Designing a minibinder against a bacterial antibiotic biosynthesis monooxygenase

The target is a bacterial antibiotic biosynthesis monooxygenase, or possibly one domain of it.

Target sequence: MSLKVLIKRKVPPAMRDEIMNLIKELRSRATVQTGYITGETLQRLDEPDEFLVISSWQNLDDWNKWMNSAIRTEIRQRIEILAGAKESYEVYYHPGPASATLSGFKGWEGG

The starting binder has 81 residues: GMTLEQARELYRAFLKWRAEADDGDRNYYAFWQKAKAEIGVSAKDWALFFSVWLDFTDDPDEEEFLAKLEEALEERRRAAQ

The predicted pose of the binder on its target:
Amino acid sequence: MSLKVLIKRKVPPAMRDEIMNLIKELRSRATVQTGYITGETLQRLDEPDEFLVISSWQNLDDWNKWMNSAIRTEIRQRIEILAGAKESYEVYYHPGPASATLSGFKGWEGG
Amino acid sequence: GMTLEQARELYRAFLKWRAEADDGDRNYYAFWQKAKAEIGVSAKDWALFFSVWLDFTDDPDEEEFLAKLEEALEERRRAAQ
Repeated sequence: MSLKVLIKRKVPPAMRDEIMNLIKELRSRATVQTGYITGETLQRLDEPDEFLVISSWQNLDDWNKWMNSAIRTEIRQRIEILAGAKESYEVYYHPGPASATLSGFKGWEGG
Repeated sequence: GMTLEQARELYRAFLKWRAEADDGDRNYYAFWQKAKAEIGVSAKDWALFFSVWLDFTDDPDEEEFLAKLEEALEERRRAAQ
């Protein structure tokens, strides 16, 4: 039932401090959203300008509410301007029990 | 906002909670709900507290953390003028 959300972002060195502060703001604001569990930020070893935020959410509806929220959208847009690239993300759930299909899942909606 | 006494209480509760919870069992939303109920911190103050926590690579001691948090609270206050 719980989800892992993997968000990949370009973080060029020239704008890194600014982008990382905004990512930190996203992570901290997420902790007060219903359904949030935990998260971490990772830097890709062979592509050091690429960062990955992994977060855990209780269910898809709660992630979608956060994903589509005005405050997340505002901060995401600021990051994308500074980075010169859009974020991408993937949503995963545990393979078993595989028969427990996520209700209402329609695929990626935020881009 | 958050007083120094509230911030100290929150830090101590947070460190104790982190030490008691297994890494895979840490639910930060649940901790915040408990801190709101027991200490009275707002969502804004908790989010700022957690943001400051994220700046440290190693667990800071209490005085080091509170000094950084006080700086962040002061910066937020100035930005609101």

The site on the target runs from a helix (Lys24, Glu25, Arg27, Ser28, Arg29, Thr31, Val32) through a loop (Gln33, Thr34, Tyr36) into a strand (Ile37, Thr38). The binder meets it mainly with its second and third helices.

All structures and binding outcomes here are computed predictions, untested by experiment. Each step mutates the reference, the best design so far. Mutated residues are always the binder's.

Step 1 combines Trp32→Ile in the second helix with Phe50→Trp in the third. Trp32 rests on the target's Val32, and Phe50 on its Ser28 and Thr31. Predicted affinity falls sharply, and no reliable bound arrangement emerges. Shrinking one side chain while enlarging another may spoil the fit around the target helix, though either could be responsible.

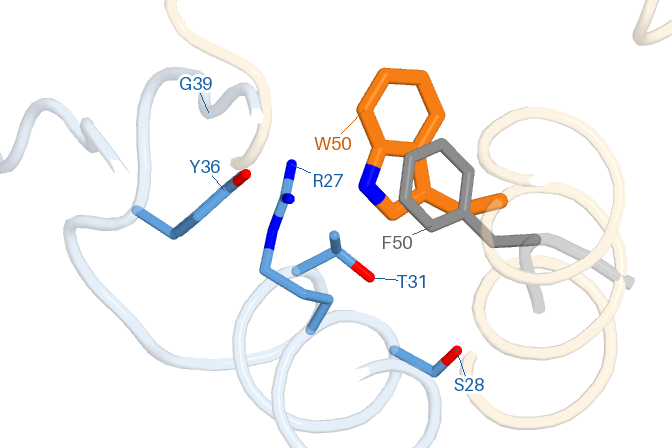
Phe50→Trp near the target's Arg27, Ser28, Thr31 and Tyr36, with the old side chain gray, the new one orange and target residues blue. These views use one predicted model apiece and draw its polar contacts as dashes; a bond that most other predictions lack is treated as absent in the text.

Step 2 pairs Arg26→Pro with Trp46→Phe. Arg26, in a loop, grazes the target's Ile37 and Thr38, while Trp46, in the third helix, hydrogen-bonds to its Thr31 and lies against Val32. Predicted binding is much weaker, with no trustworthy placement of the binder. Phenylalanine cannot donate that hydrogen bond and proline restricts the backbone, so both are plausible causes.

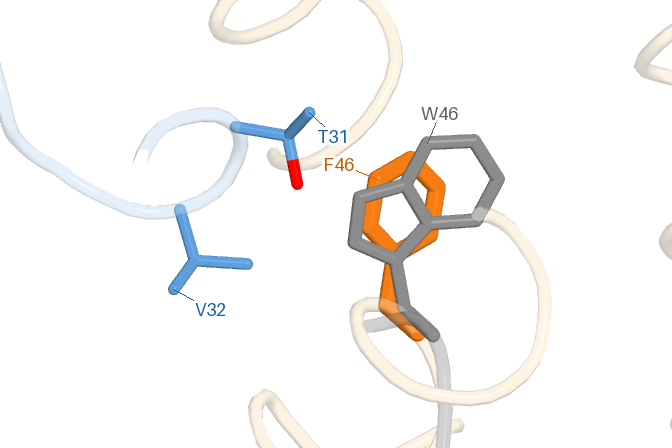
Trp46→Phe beside the target's Thr31 and Val32.

Step 3 is Lys44→Glu, at a third-helix position with no persistent target contact. Predicted affinity increases, and this design becomes the reference. Glu44 makes no lasting contact either, so contacts do not explain the gain. A negative charge may simply suit a site bearing Lys24, Arg27 and Arg29.

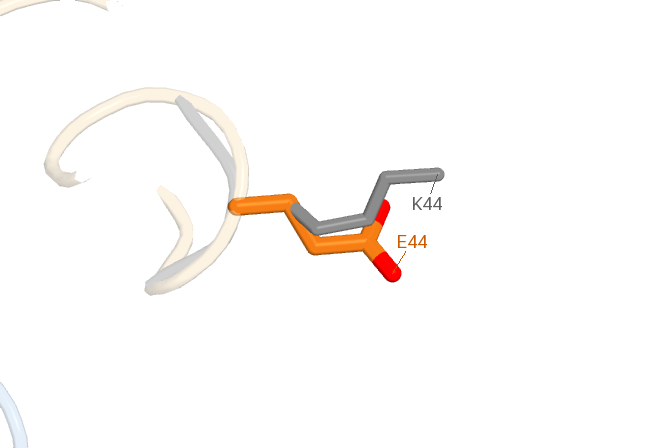
Lys44→Glu, with no target residue near enough to be drawn.

Step 4 tries Asn27→Asp and Trp32→Tyr. The loop residue Asn27 touches the target's Ile37, and Trp32 covers its Val32. Predicted binding is greatly reduced. Both replacements keep those partners, and the binder's Tyr28 even gains the target's Thr31, so the contacts leave the loss unexplained. A charge beside hydrophobic Ile37, or a smaller ring over Val32, could be costly.

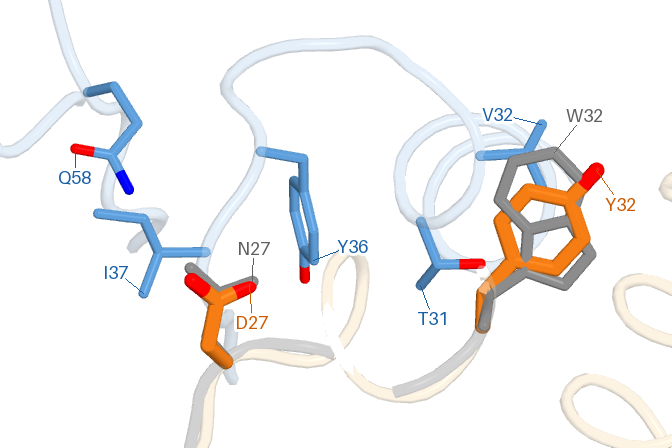
Asn27→Asp and Trp32→Tyr with the target's Thr31, Val32, Tyr36 and Ile37.

Step 5 makes Leu54→Phe in the third helix, where leucine sits against the target's Lys24 and Arg27. Predicted affinity is far lower, and the complex cannot be modelled with confidence. Lysine and arginine offer hydrocarbon stems for packing, and a rigid ring probably fits them poorly here.

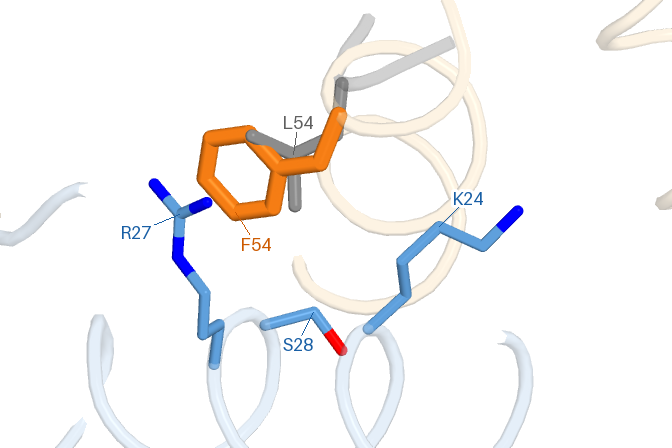
Leu54→Phe beside the target's Lys24, Arg27 and Ser28.

Step 6 brings together Arg26→Tyr and Asp55→Trp. Arg26 lies at the fringe of the target's Ile37 and Thr38, while Asp55, in the third helix, packs on its Lys24 and forms a salt bridge with it. Predicted affinity decreases. Tyr26 stays peripheral and Trp55 only brushes Lys24, although the binder's Tyr28 picks up Thr31. The lost salt bridge is the likeliest cause, but it is not tested alone.

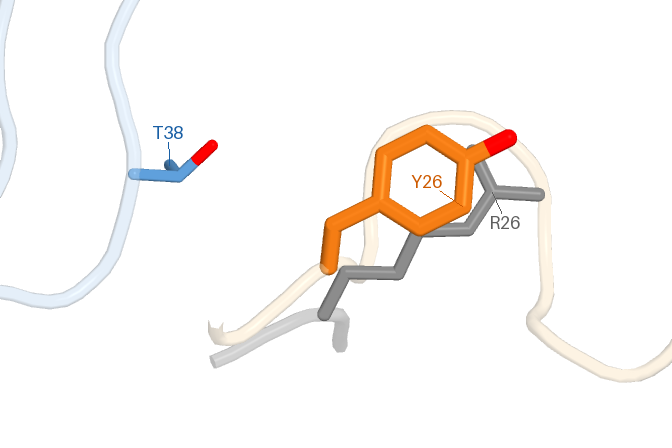
Arg26→Tyr near the target's Thr38.

Step 7 consists of Tyr29→Trp in the second helix and Ala47→Ser in the third. Tyr29 lies across the target's Val32, Gln33, Thr34 and Tyr36, hydrogen-bonding to Thr34 in the reference, and Ala47 touches its Ser28. Predicted binding is weaker. Trp29 loses Tyr36 and the hydrogen bond, Ser47 still meets Ser28, and the binder's Trp46 slips off Val32. The larger ring may seat badly, or position 47 may prefer a nonpolar residue.

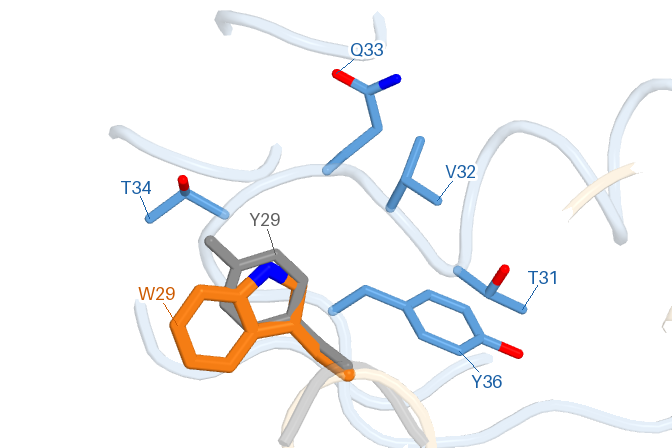
Tyr29→Trp against the target's Val32, Gln33, Thr34 and Tyr36.

Step 8 joins Asn27→Asp, next to the target's Ile37, with Leu54→Phe, next to its Lys24 and Arg27. Predicted affinity drops steeply, and the binder's position is uncertain. Phe54 alone did as much in step 5, so this says little about Asp27.

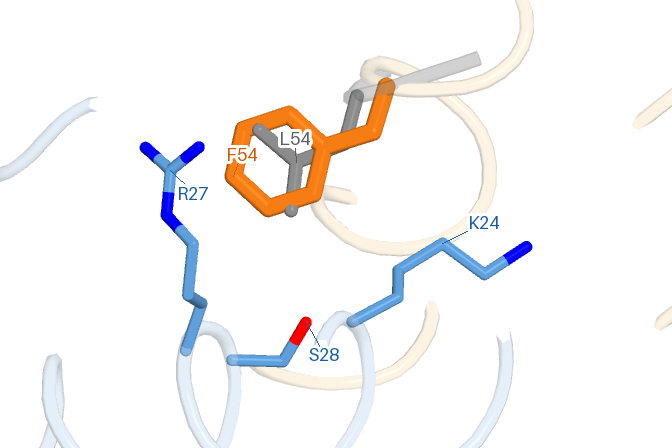
Leu54→Phe near the target's Lys24, Arg27 and Ser28, with the variant laid onto the earlier design's pose.

Step 9 introduces Arg26→Trp at the edge of the target's Ile37 and Thr38, and Leu54→Glu where leucine meets its Lys24 and Arg27. Predicted binding is much reduced, again without a dependable complex. Glutamate might seem suited to two positive neighbors, but leucine's nonpolar packing may matter more. Trp26 could also contribute.

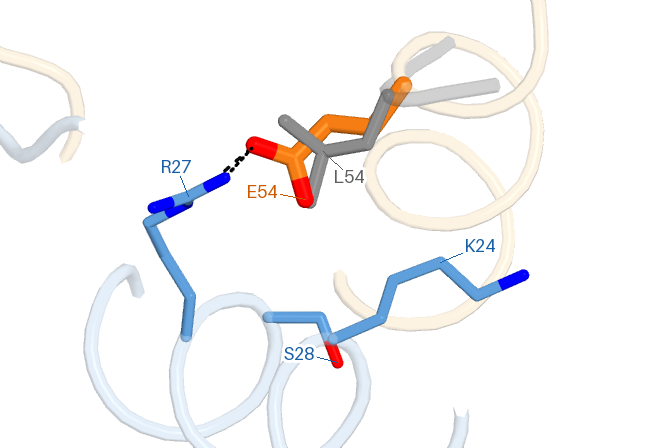
Leu54→Glu beside the target's Lys24, Arg27 and Ser28.

Step 10 couples Tyr28→Phe in the second helix with Ser51→Met in the third. Tyr28 packs on the target's Tyr36 and Thr38 and makes a backbone-to-backbone hydrogen bond with Ile37, while Ser51 touches its Lys24. Predicted affinity is lower. Phe28 keeps those interactions and adds Thr31, and Met51 extends to Glu25, but the binder's Tyr29 loses the target's Tyr36. That shift may be the cost, and neither mutation can be singled out.

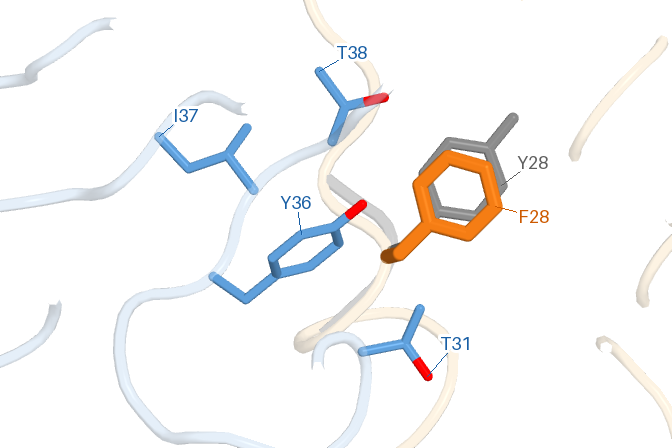
Tyr28→Phe among the target's Thr31, Tyr36, Ile37 and Thr38.

Step 11 is Tyr29→Phe, removing the hydroxyl from the ring that spans the target's Val32, Gln33, Thr34 and Tyr36. Predicted binding is essentially unchanged, and the reference stays. Phe29 keeps the packing without the hydrogen bond to Thr34. The ring's fit seems to be what counts, so losing that bond probably does not explain step 7.

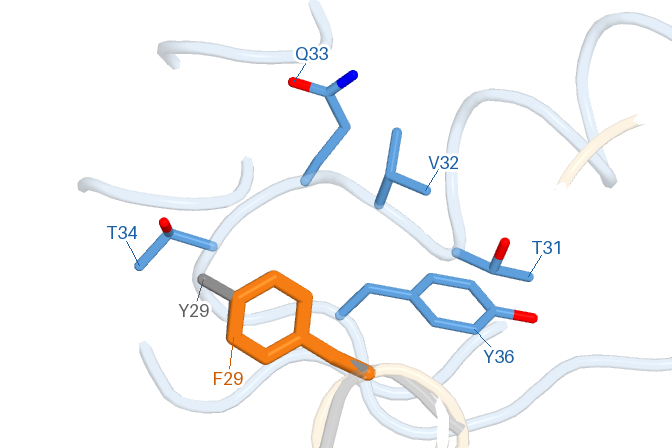
Tyr29→Phe against the target's Val32, Gln33, Thr34 and Tyr36.

Step 12 makes Ala47→Ile and Phe50→Ile. Both original residues touch the target's Ser28, and Phe50 also reaches Thr31. Predicted affinity rises, and the pair is carried forward. Ile47 spreads over Ser28, Arg29 and Val32, while Ile50 retains only Ser28. The binder's Ala43 leaves Val32, its Tyr28 gains Thr31, and its Glu44 now forms a salt bridge with Arg29. The two isoleucines probably let the helices settle together better, though their separate shares are unknown.

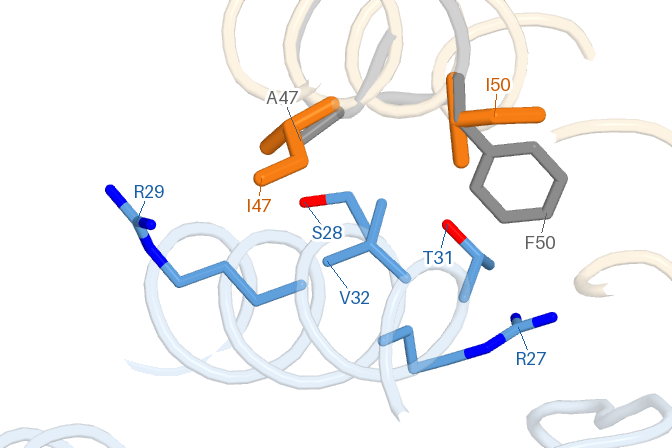
Ala47→Ile and Phe50→Ile along the target's Ser28, Arg29, Thr31 and Val32.

Step 13 tests Arg26→Phe with Ser51→Asn. Arg26 skims the target's Ile37 and Thr38, and Ser51 now only grazes its Lys24 and Ser28. Predicted binding is improved, giving a new reference. Phe26 remains marginal, whereas Asn51 packs against Lys24. A slightly longer polar side chain may fill that gap well, but removing the positive charge at 26 could also help.

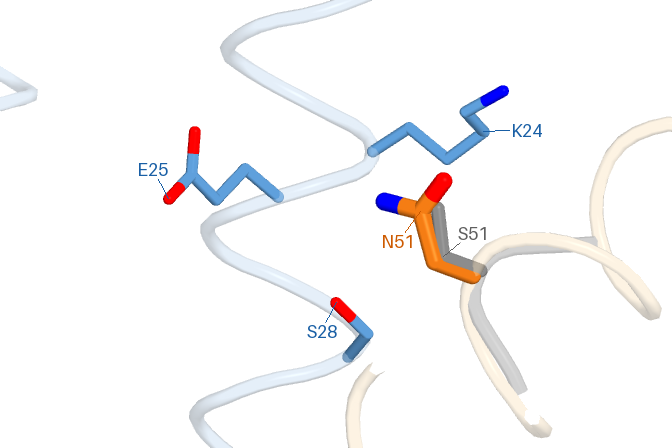
Ser51→Asn beside the target's Lys24, Glu25 and Ser28.

Step 14 is Leu54→Met, at the contact with the target's Lys24 and Arg27. Predicted affinity is about the same, so leucine stays. Met54 keeps both partners and adds Ser28, while the binder's Asp55 loses its packing on Lys24. Alongside the phenylalanine and glutamate variants, this suggests a need for a nonpolar side chain without a ring.

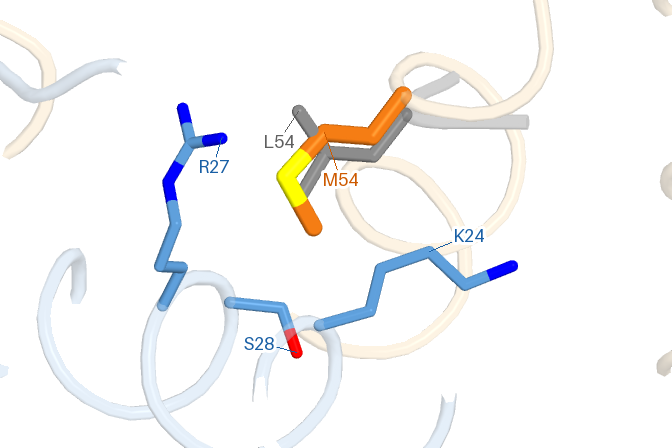
Leu54→Met beside the target's Lys24, Arg27 and Ser28.

Step 15 combines Glu44→Gln with Trp46→Asn. Glu44 pairs with the target's Arg29, and Trp46 hydrogen-bonds to its Thr31 while touching Val32. Predicted binding is reduced. Gln44 loses the salt bridge, but Asn46 preserves the tryptophan's interactions. Elsewhere the binder's Ala43 regains Val32, Ile50 reaches Thr31, and Asn51 hydrogen-bonds to Ser28. These additions apparently cannot offset the lost charge, the smaller side chain at 46, or both.

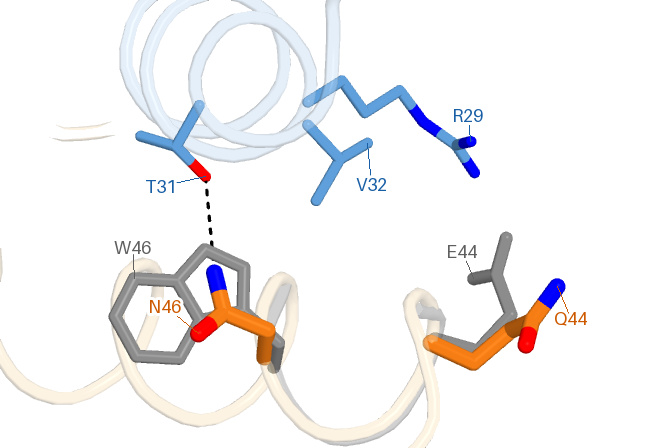
Glu44→Gln and Trp46→Asn with the target's Arg29, Thr31 and Val32.

Step 16 makes Ile47→Asp, where isoleucine covers the target's Ser28, Arg29 and Val32. Predicted affinity falls a long way. Asp47 still touches Ser28 and Arg29, and hydrogen-bonds to Ser28 and the Arg29 backbone, but it gives up Val32, and the salt bridge from the binder's Glu44 disappears. The new bonds probably cannot repay those losses and the cost of partly burying a charge.

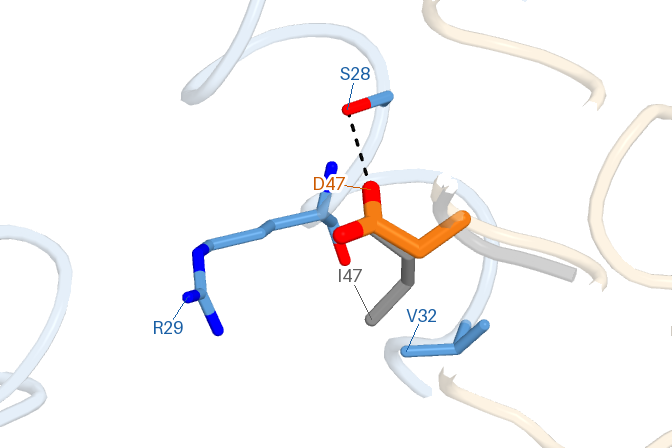
Ile47→Asp beside the target's Ser28, Arg29 and Val32.

The best design overall comes from step 13 and carries Arg26→Phe, Lys44→Glu, Ala47→Ile, Phe50→Ile and Ser51→Asn. Its predicted binding is much stronger than at the start, and its interface is modelled with confidence.

Final sequence: GMTLEQARELYRAFLKWRAEADDGDFNYYAFWQKAKAEIGVSAEDWILFINVWLDFTDDPDEEEFLAKLEEALEERRRAAQ

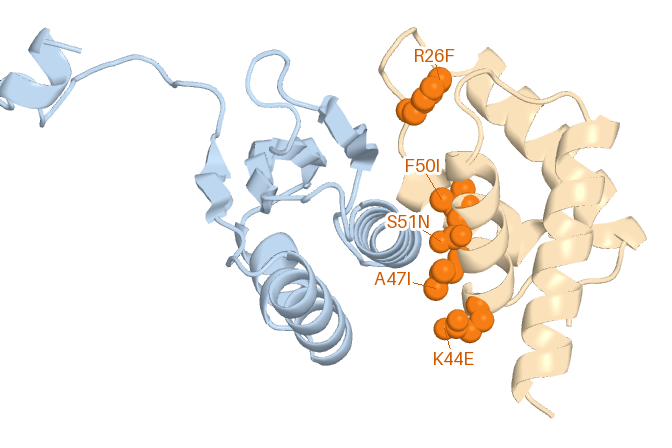
The whole final complex, with the target pale blue, the binder pale orange and the side chains that differ from the start as orange spheres.

For this target, the predictions favor a nonpolar center with acidic residues at its edges. On the binder's second helix, Tyr28 lies along the target's strand and bonds to the Ile37 backbone, tyrosine or phenylalanine at 29 covers the loop, and Trp32 rests on Val32. On the third helix, Trp46 bonds to the target's Thr31, isoleucines at 47 and 50 flank its Ser28, and leucine or methionine at 54 lies against its Lys24 and Arg27. The binder's Glu44 and Asp55 pair with the target's Arg29 and Lys24, and Asn51 adds a polar neighbor for Lys24.

The predictions argue most clearly against aspartate at 47, phenylalanine at 54 and lysine at 44. Evidence from paired mutations also cautions against a charge at 27 or 54, tryptophan at 29 or 50, and replacing Trp32, Trp46 or Asp55. Extra contacts alone do not raise predicted affinity, so the favored side chains are those that fit while preserving the packing and salt bridges around them.